# Fitting an antibody to a bacterial nucleotidyl transferase domain

This site mixes acidic side chains, aromatic rings and exposed loop backbone. A binder has to cover the greasy parts while finding partners for the polar groups it shields from water. The target is a bacterial polymerase nucleotidyl transferase domain-containing protein, and the binder is an antibody Fv. All structures and binding effects here are plausible estimates from computer prediction, not measurements.

Target: MPVRSLNSSVLNWPDHHQVIDEFKKWAEKYKQVSNIIKIGYFGSYATSSYGVGSDLDVIIILNESDIPFNRRSTRFDLTSISVPADLVIYTEKEWNMMKNSKFHQYIENNAKWIK

Starting antibody: VH: QVQLQQSDAELVKPGASVKISCKASGYNFLSSRLHWVKQKPEQGLEWIGYIFPKNGRTKYNEKFKGKATLTADKSSSTAYMQLNSLTSEDSAVYFCKMSKPSYWGQGTTLTVSS VL: DIVMTQSQKFMSTSLGNRVSVTCKASQNIDIRFAWFQQKPGQSPKTLIYSIEVRASGVPDRFTGSGSGTDFTLTINNVQSEDLAEYFCQQYYSIPLTFGGGTKLEIK

The two are predicted to dock like this:
Amino acid sequence: MPVRSLNSSVLNWPDHHQVIDEFKKWAEKYKQVSNIIKIGYFGSYATSSYGVGSDLDVIIILNESDIPFNRRSTRFDLTSISVPADLVIYTEKEWNMMKNSKFHQYIENNAKWIK
Amino acid sequence: QVQLQQSDAELVKPGASVKISCKASGYNFLSSRLHWVKQKPEQGLEWIGYIFPKNGRTKYNEKFKGKATLTADKSSSTAYMQLNSLTSEDSAVYFCKMSKPSYWGQGTTLTVSS
Amino acid sequence: DIVMTQSQKFMSTSLGNRVSVTCKASQNIDIRFAWFQQKPGQSPKTLIYSIEVRASGVPDRFTGSGSGTDFTLTINNVQSEDLAEYFCQQYYSIPLTFGGGTKLEIK
């Protein structure tokens, strides 16, 4: 017997539109915050390759930060989003320094920005 | 300070079950996957699976289906892994791990001895 | 399953030198690649994710590079505290898989 039931809530994943709507609603809190330059998502939701159990990959670009990189994400509460959410946060200076990296190119080619 | 605090080392007999805990603090337990990883000396690291504590969703490495059961208690910010039908091959150090932020628990050593 | 291969199990170097640890994936894994450091008796620590992005608190002398299936961790100006085992990992698809590890010794 599988540990997880095949007739469990696993088969009732939120649809793509629900997740994107949740993200947009979550982001509304930050549209007026001047230190936040860009908010977007990338990965499977941005490329329409999502499936059951897909993560929402979130990227935020700040004008500046006095908070170390590894603690920046703890300042954002993504619990209103119904799927796992991964958050990466860069300052504009850090992002510009990365512009020739494969990660930067990936984001520029695939991300959907809502701010 | 993000911290993943695991339960103490266990010494158990073959055929028994064990439940290892991983208590999280200093981050958003409900928004992130919590992973479990097995490490045997000289054999490296094996991914067991993850749980998404918000709704209890899990994914397992096929090798560990039937062996491991992952659960979480939202109110105490604690994840659990139960290992069943223990054999000497289950003797290892087990880690819980978060990817956001990227932190590892201190590990729980399991010794299965007759 | 995606196989991650670290062909060198052991490497030895001297303080101040430059050393490179390599890892091959059995298929293209996009940017979903990471390096971990594990010092004796300790839990692993994330060094690099997304091929090239240093985790917080990781010294600049650690750099990641590569693409597709071939990845390299470079340690410049090796320090005594770099005595550790280094693992690569893919997080492109389930099951998540790790390389077998490379132990770095410092003379």
């Amino acid at each position: 017997m599988p540990v997880r039931s095949l007739n469990s809530s696993v088969l009732n994943w939120p649809d793509h539109h629900q997740v994107i709507d949740e993200f947009k609603k979550w982001a509304e809190k930050y549209k007026q915050v001047s230190n936040i330059i860009k908010i977007g998502y990338f990965g499977s939701y941005a490329t329409s390759s999502y499936g059951v159990g897909s993560d929402l990959d979130v990227i935020i670009i700040l004008n500046e930060s006095d908070i170390p990189f590894n603690r920046r994400s703890t300042r954002f509460d993504l619990t209103s989003i119904s799927v796992p959410a991964d958050l990466v946060i860069y300052t504009e200076k850090e992002w510009n320094m990365m512009k020739n990296s494969k990660f930067h190119q990936y984001i520029e080619n695939n991300a959907k920005w809502i701010k | 300070q993000v911290q993943l605090q695991q339960s103490d080392a266990e010494l158990v007999k073959p055929g028994a079950s064990v439940k290892i805990s991983c208590k999280a603090s200093g981050y958003n337990f409900l928004s992130s996957r919590l992973h479990w990883v097995k490490q045997k000396p000289e054999q490296g690291l094996e991914w067991i699976g993850y749980i998404f504590p918000k709704n209890g969703r899990t994914k397992y490495n096929e090798k560990f289906k039937g062996k491991a059961t992952l659960t979480a208690d939202k109110s105490s910010s604690t994840a659990y892994m139960q290992l069943n039908s223990l054999t000497s091959e289950d003797s290892a150090v087990y880690f819980c791990k978060m990817s956001k932020p990227s932190y590892w628990g201190q590990g729980t050593t399991l010794t299965v001895s007759s | 399953d995606i196989v991650m291969t670290q062909s060198q199990k052991f490497m030895s170097t001297s303080l101040g030198n430059r050393v490179s640890v390599t890892c091959k994936a059995s298929q293209n894994i996009d940017i979903r690649f990471a390096w971990f450091q594990q010092k004796p008796g300790q839990s692993p620590k994330t060094l690099i994710y997304s091929i090239e992005v240093r985790a917080s608190g990781v010294p600049d002398r650690f750099t990641g590079s590569g693409s597709g299936t071939d990845f390299t961790l470079t340690i410049n100006n090796v320090q005594s505290e770099d005595l550790a085992e280094y693992f690569c990992q893919q997080y492109y698809s389930i099951p998540l898989t790790f390389g077998g590890g490379t132990k770095l010794e410092i003379k």

Antibody residues are marked VH or VL and numbered sequentially along each chain. Unmarked residues belong to the target. Each variant is built on the best design so far and compared with it.

## Leucine in place of VH Phe52, histidine in place of VH Thr58

In CDR-H2, VH Phe52 rests on the loop of Ser82, Val83 and Pro84, while VH Thr58 has no lasting contact. What do leucine and histidine do here?

Result: The variant is a poorer predicted binder and is dropped. Its position on the target is uncertain. Aromatic rings stack well against proline, so losing the ring may matter, though the histidine could also contribute.

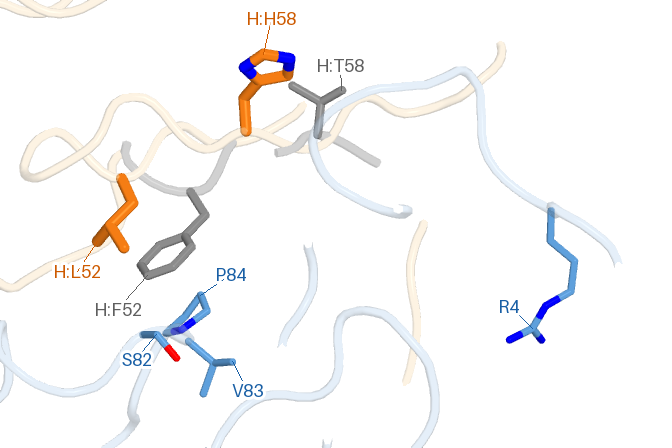
Leucine at VH 52 and histidine at VH 58, with target Arg4, Ser82, Val83 and Pro84 in blue, old side chains in gray and new ones in orange. Here and below, any dashes link polar atoms that lie close in one sampled model; the text follows the consensus of the predictions, so the two can differ.

## Threonine in place of VH Asn28, proline in place of VL Val53

VH Asn28 in CDR-H1 makes no stable contact, and VL Val53 in CDR-L2 meets Tyr90, Met98 and Phe103. How do threonine and proline fare?

Result: The pair is predicted to be neutral and is not kept. Threonine finds no partner, while proline retains Met98 and Phe103, probably because it too is compact and nonpolar.

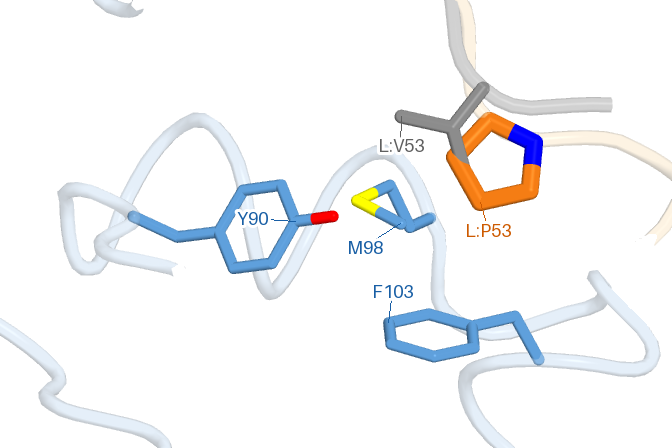
Proline at VL 53, with Tyr90, Met98 and Phe103.

## Aspartate in place of VL Glu52

VL Glu52 in CDR-L2 touches Ser101 and binds Lys102 through a salt bridge and a hydrogen bond to its backbone. What happens with a shorter acid?

Result: Aspartate is predicted to bind more tightly and is carried forward. It lies against Ser101 and Lys102 and keeps the backbone bond, without the salt bridge. A shorter, less flexible acid may suit this helix backbone better.

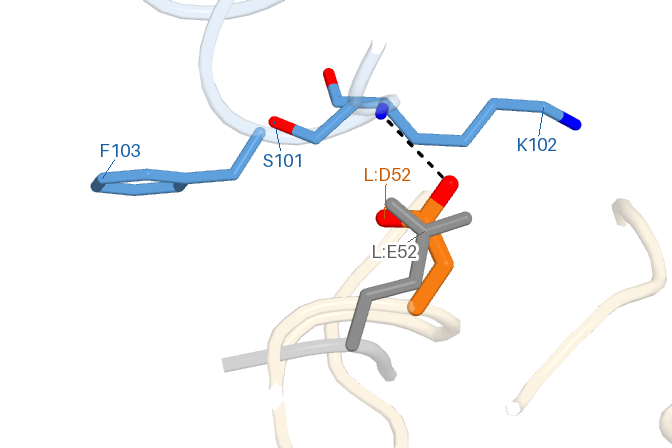
Aspartate at VL 52, with Ser101, Lys102 and Phe103.

## Asparagine in place of VH Ser31, valine in place of VH Arg57, glycine in place of VL Asp52

VH Ser31 in CDR-H1 pairs backbone to backbone with Ala85, VH Arg57 in CDR-H2 leans on Trp13, and VL Asp52 holds the Lys102 backbone. What follows from replacing all three?

Result: The variant comes out far behind in the prediction, with no reliable placement, and is discarded. Glycine has no side chain to accept aspartate's hydrogen bond, a plausible cause that cannot be separated from the other replacements.

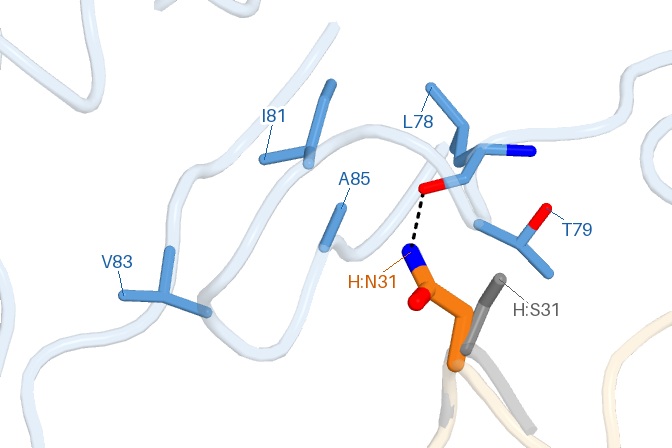
Asparagine at VH 31, with Leu78, Thr79, Ile81, Val83 and Ala85.

## Asparagine in place of VH Lys100

VH Lys100 in CDR-H3 lies against Asp86. How does a short, uncharged amide compare?

Result: Predicted binding is about the same, and lysine stays. Asparagine only grazes Asp86, which suggests that the lysine contact contributes little.

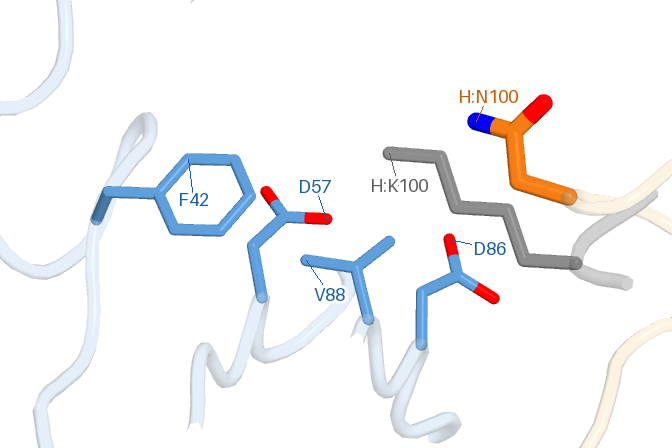
Asparagine at VH 100, with Phe42, Asp57, Asp86 and Val88.

## Arginine in place of VH Lys100, leucine in place of VH Ser102

VH Lys100 meets Asp86, while VH Ser102 in the same loop has no regular partner. What about arginine and leucine?

Result: This is a better predicted binder, and both replacements are kept. Arginine still meets Asp86, and leucine makes no lasting contact. Arginine's broad charged group may suit the acidic surroundings, or leucine may shape the loop, but the contacts do not say which.

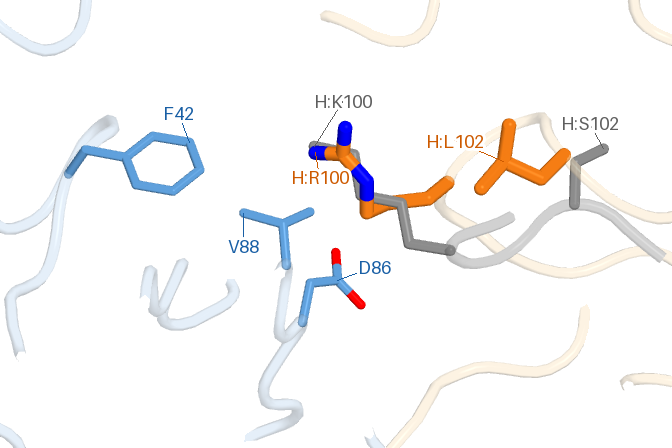
Arginine at VH 100 and leucine at VH 102, with Phe42, Asp86 and Val88, and the old binder overlaid on the new pose.

## Lysine in place of VH Phe52

The VH Phe52 ring covers Ser82, Val83 and Pro84. What is the effect of a flexible, positively charged side chain?

Result: Lysine is predicted to be strongly deleterious and is dropped. The model cannot place the antibody with confidence. With nothing else changed, the likely cause is trading a flat, nonpolar face for a charge that is costly to bury.

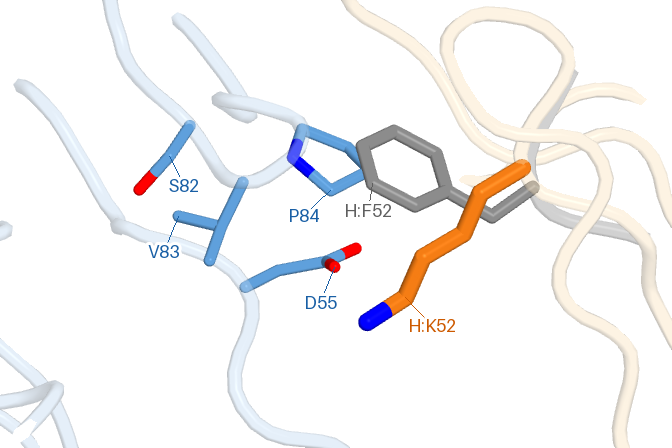
Lysine at VH 52, with Asp55, Ser82, Val83 and Pro84.

## Threonine in place of VH Ser31, alanine in place of VH Arg57

VH Ser31 touches Leu78 and bonds to the backbones of Thr79 and Ala85, and VH Arg57 rests on Trp13. How do threonine and alanine compare?

Result: The prediction is essentially level, so neither is kept. Threonine holds Leu78 and Ala85 and trades the Thr79 bond for packing. Alanine leaves Trp13 and just brushes Ser9, suggesting that arginine's contact is dispensable.

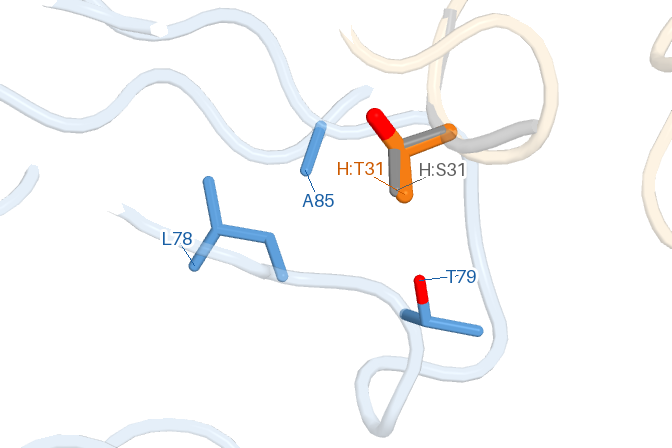
Threonine at VH 31, with Leu78, Thr79 and Ala85.

## Alanine in place of VH Arg57, tyrosine in place of VH Pro101

VH Arg57 contacts Trp13, while VH Pro101 in CDR-H3 has no steady partner. What does alanine do alongside a new tyrosine?

Result: The pair is neutral by the score and is set aside. Alanine skims Ser9 and Trp13, and tyrosine hardly reaches Val88. VH Arg100 gains a salt bridge with Asp55 as VL Asp30 loses Tyr106, shifts that may cancel.

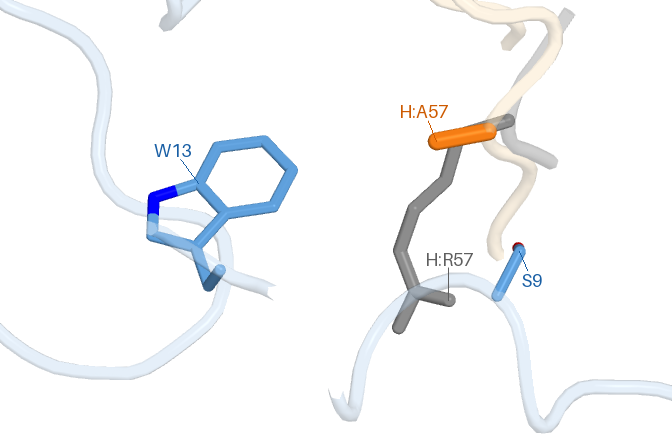
Alanine at VH 57, with Ser9 and Trp13.

## Methionine in place of VH Phe52, tyrosine in place of VH Asn55

VH Phe52 spans Ser82 to Pro84, and its CDR-H2 neighbor VH Asn55 only grazes Ser82. What happens with methionine and tyrosine?

Result: The variant is predicted to bind much more weakly and is discarded. Methionine retains only Pro84. Tyrosine covers Ser82 and Val83 and bonds to the Ile81 and Ser82 backbones, but these additions apparently cannot make up for the original ring.

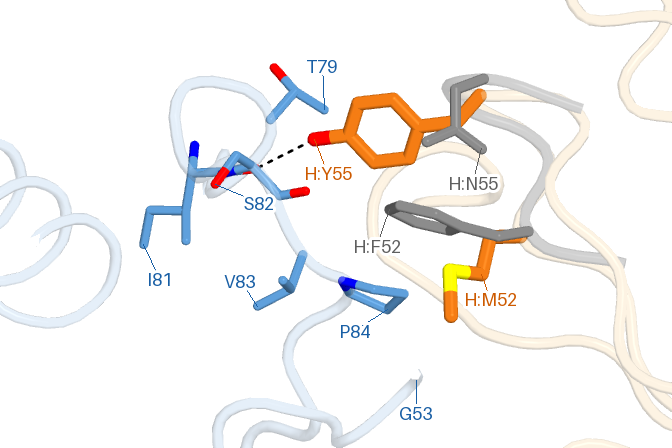
Methionine at VH 52 and tyrosine at VH 55, with Gly53, Thr79 and Ile81 to Pro84.

## Tyrosine in place of VH Ser31, glutamine in place of VL Ile51

VH Ser31 engages Leu78, Thr79 and Ala85, and VL Ile51 in CDR-L2 lies along Lys102. How do a large ring and a polar amide fare?

Result: The variant is inferior by the score and is dropped. Tyrosine reaches the same partners, but VH Leu30 loses Thr79 and VH Phe52 loses Ser82, hinting at crowding. Glutamine scarcely meets Lys102. Either replacement could be responsible.

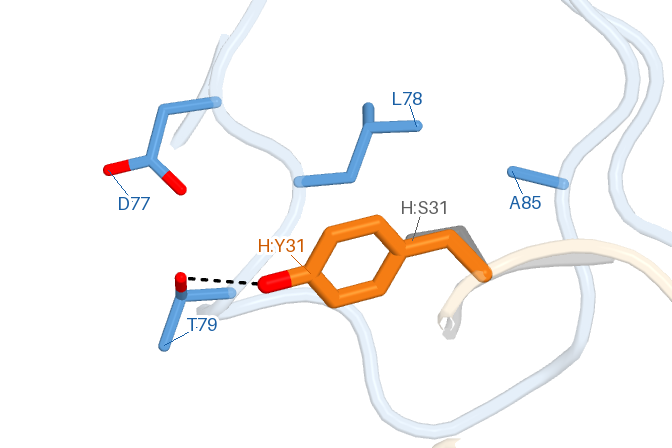
Tyrosine at VH 31, with Asp77, Leu78, Thr79 and Ala85.

## Serine in place of VH Arg33, leucine in place of VL Ile51

VH Arg33 in CDR-H1 forms a salt bridge with Asp55, bonds to the Gly53 backbone and touches Pro84. VL Ile51 contacts Lys102. What do serine and leucine bring?

Result: The variant comes out ahead in the prediction, and both are carried forward. Serine keeps only Pro84, and leucine stays on Lys102. New hydrogen bonds join VH Ser99 to Asp86 and VL Asp52 to the Phe103 backbone. Removing arginine's bulk may let the antibody settle closer, although leucine may share the credit.

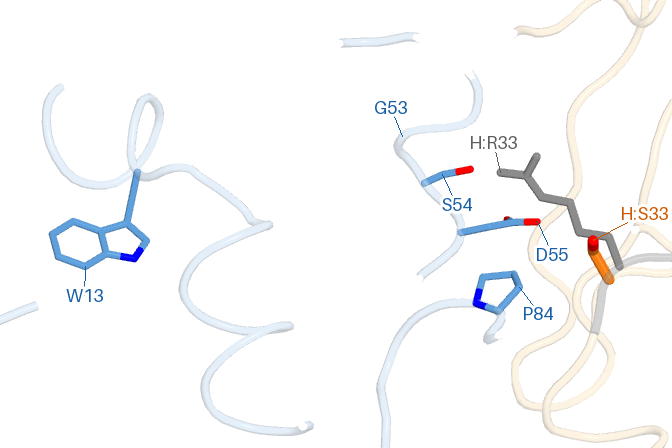
Serine at VH 33, with Trp13, Gly53, Ser54, Asp55 and Pro84.

## Threonine in place of VH Ser31, tyrosine in place of VH Pro101, glutamate in place of VL Asp30

VH Ser31 meets Leu78 and Ala85, VH Pro101 has no stable contact, and VL Asp30 in CDR-L1 touches Tyr106. How do the three replacements act together?

Result: Together they are predicted to be beneficial, and all are kept. Threonine adds packing on Thr79, tyrosine brushes Asp86, and glutamate hydrogen-bonds to Tyr106. VH Phe52 and VH Lys59 gain Trp13, while some CDR-H3 contacts fade. Glutamate's extra reach may help, since the other two appeared in neutral variants, but it is not tested alone.

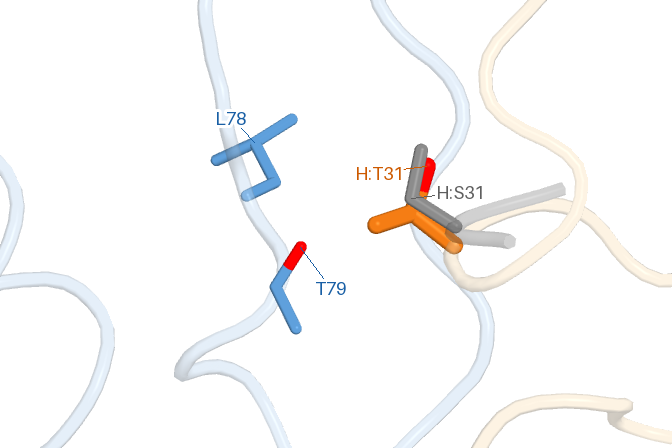
Threonine at VH 31, with Leu78 and Thr79.

## Glycine in place of VH Tyr103, isoleucine in place of VL Ser56

VH Tyr103 in CDR-H3 now only grazes Asn70, and VL Ser56 in CDR-L2 skims Phe69 and Asn70. What changes with glycine and isoleucine?

Result: Predicted binding hardly moves, and neither is kept. Glycine makes no contact, while isoleucine rests on Asn70. This target loop seems to be peripheral.

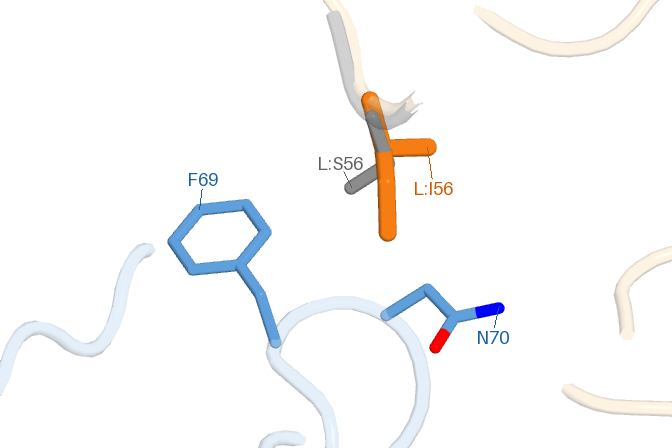
Isoleucine at VL 56, with Phe69 and Asn70.

## Glutamate in place of VL Asp52

VL Asp52 sits against Ser101 and Lys102 and bonds to the backbones of Lys102 and Phe103. How does the longer acid compare in this setting?

Result: Glutamate is a poorer predicted binder, so aspartate stays. Its contacts are the same and do not explain the difference. Holding a longer chain in the same bonds may cost more freedom, consistent with the earlier comparison.

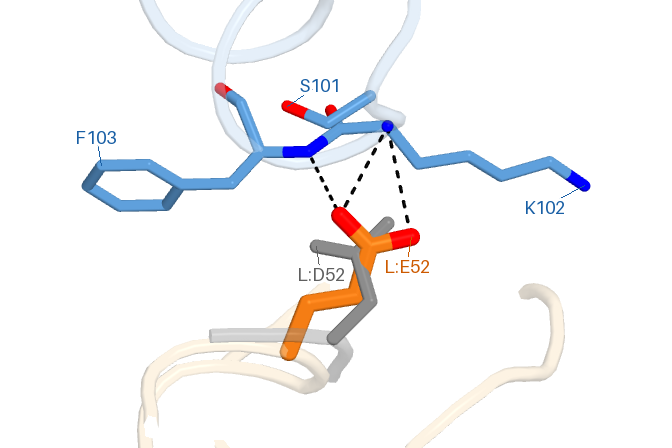
Glutamate at VL 52, with Ser101, Lys102 and Phe103.

## Alanine in place of VH Arg57, arginine in place of VL Glu30, glycine in place of VL Arg32

VH Arg57 engages Asn12 and Trp13, and VL Glu30 bonds to Tyr106. VL Arg32 in CDR-L1 touches Gly43 and Ser44 and bonds to Thr47 and Ser49. What does replacing all three do?

Result: The combination is predicted to be neutral and is not kept. Alanine retains Trp13, the new arginine barely reaches Tyr106, and glycine has no partner. The lost hydrogen bonds may be worth little more than bonds to water.

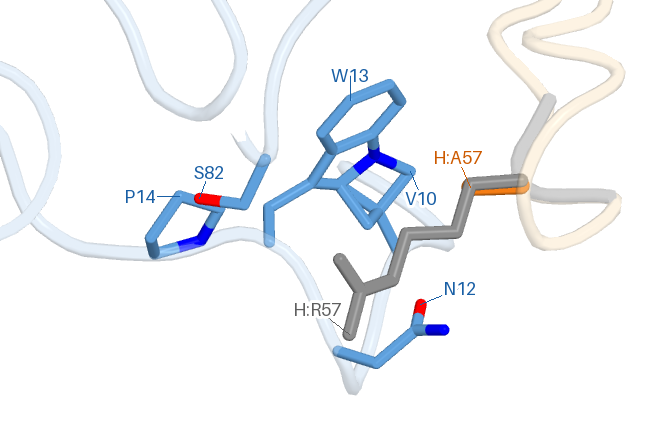
Alanine at VH 57, with Val10, Asn12, Trp13, Pro14 and Ser82.

## Isoleucine in place of VH Gly26, leucine in place of VL Ser50, glutamine in place of VL Leu51

VH Gly26 in CDR-H1 brushes Thr74. In CDR-L2, VL Ser50 meets Phe103 and VL Leu51 meets Lys102. How do these three replacements fare?

Result: The variant falls behind in the prediction and is dropped. Isoleucine makes no lasting contact, leucine reaches Phe42 as well as Phe103, and glutamine stays on Lys102. VL Arg32 trades Thr47 and Ser49 for a salt bridge with Asp57. Both variants with glutamine at VL 51 lose ground, so a nonpolar residue may better suit lysine's hydrocarbon stem, though neither isolates it.

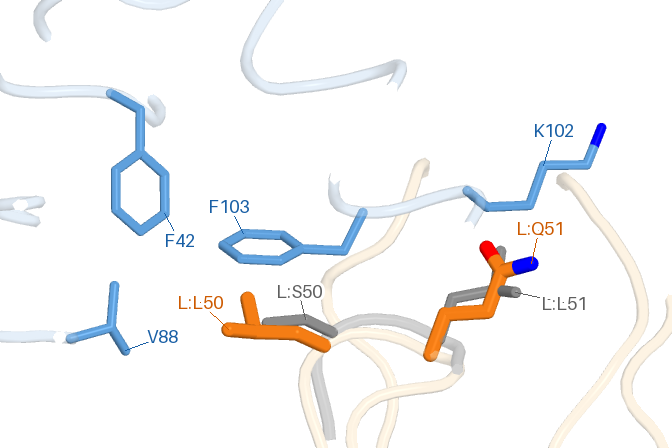
Leucine at VL 50 and glutamine at VL 51, with Phe42, Val88, Lys102 and Phe103.

## The best design overall

The best design carries VH Thr31, VH Ser33, VH Arg100, VH Tyr101 and VH Leu102, together with VL Glu30, VL Leu51 and VL Asp52. It is a far better predicted binder than the starting antibody, and its interface is modelled with confidence.

Final antibody: VH: QVQLQQSDAELVKPGASVKISCKASGYNFLTSSLHWVKQKPEQGLEWIGYIFPKNGRTKYNEKFKGKATLTADKSSSTAYMQLNSLTSEDSAVYFCKMSRYLYWGQGTTLTVSS VL: DIVMTQSQKFMSTSLGNRVSVTCKASQNIEIRFAWFQQKPGQSPKTLIYSLDVRASGVPDRFTGSGSGTDFTLTINNVQSEDLAEYFCQQYYSIPLTFGGGTKLEIK

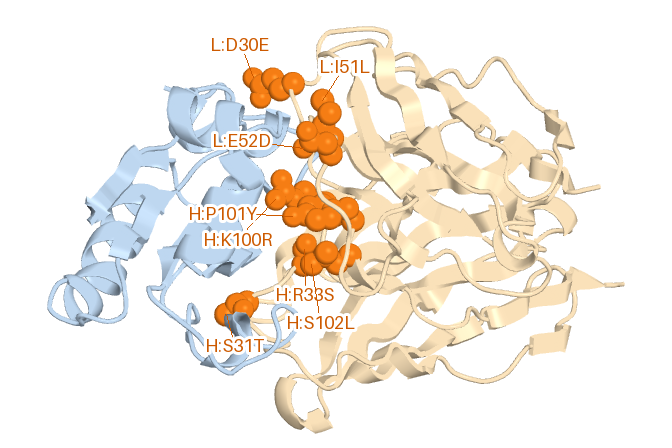
The final complex, with the target in pale blue, the binder in pale orange and side chains that differ from the start as orange spheres.

## What this target wants

The predictions most clearly favor phenylalanine at VH 52, against Ser82, Val83 and Pro84, and aspartate at VL 52, bonding to the backbones of Lys102 and Phe103. Every variant lacking that ring falls behind, and the short acid beats the long one in both comparisons.

Support is less direct elsewhere. The predictions favor small residues at VH 31 and VH 33, with the VH 31 backbone paired to Ala85. They also favor arginine at VH 100, which forms salt bridges with Asp55, Asp57 and Asp86 in the final model. Nonpolar residues at VL 51 and VL 53 suit Lys102 and Phe103, while VH 57, VL 30, VL 32 and the contacts with Asn70 appear more forgiving.

The predictions argue against a flexible or charged side chain at VH 52, a longer acid at VL 52 and, more tentatively, bulk at VH 31 or glutamine at VL 51. A salt bridge need not be preserved for its own sake, since variants that give one up can still come out ahead in the prediction.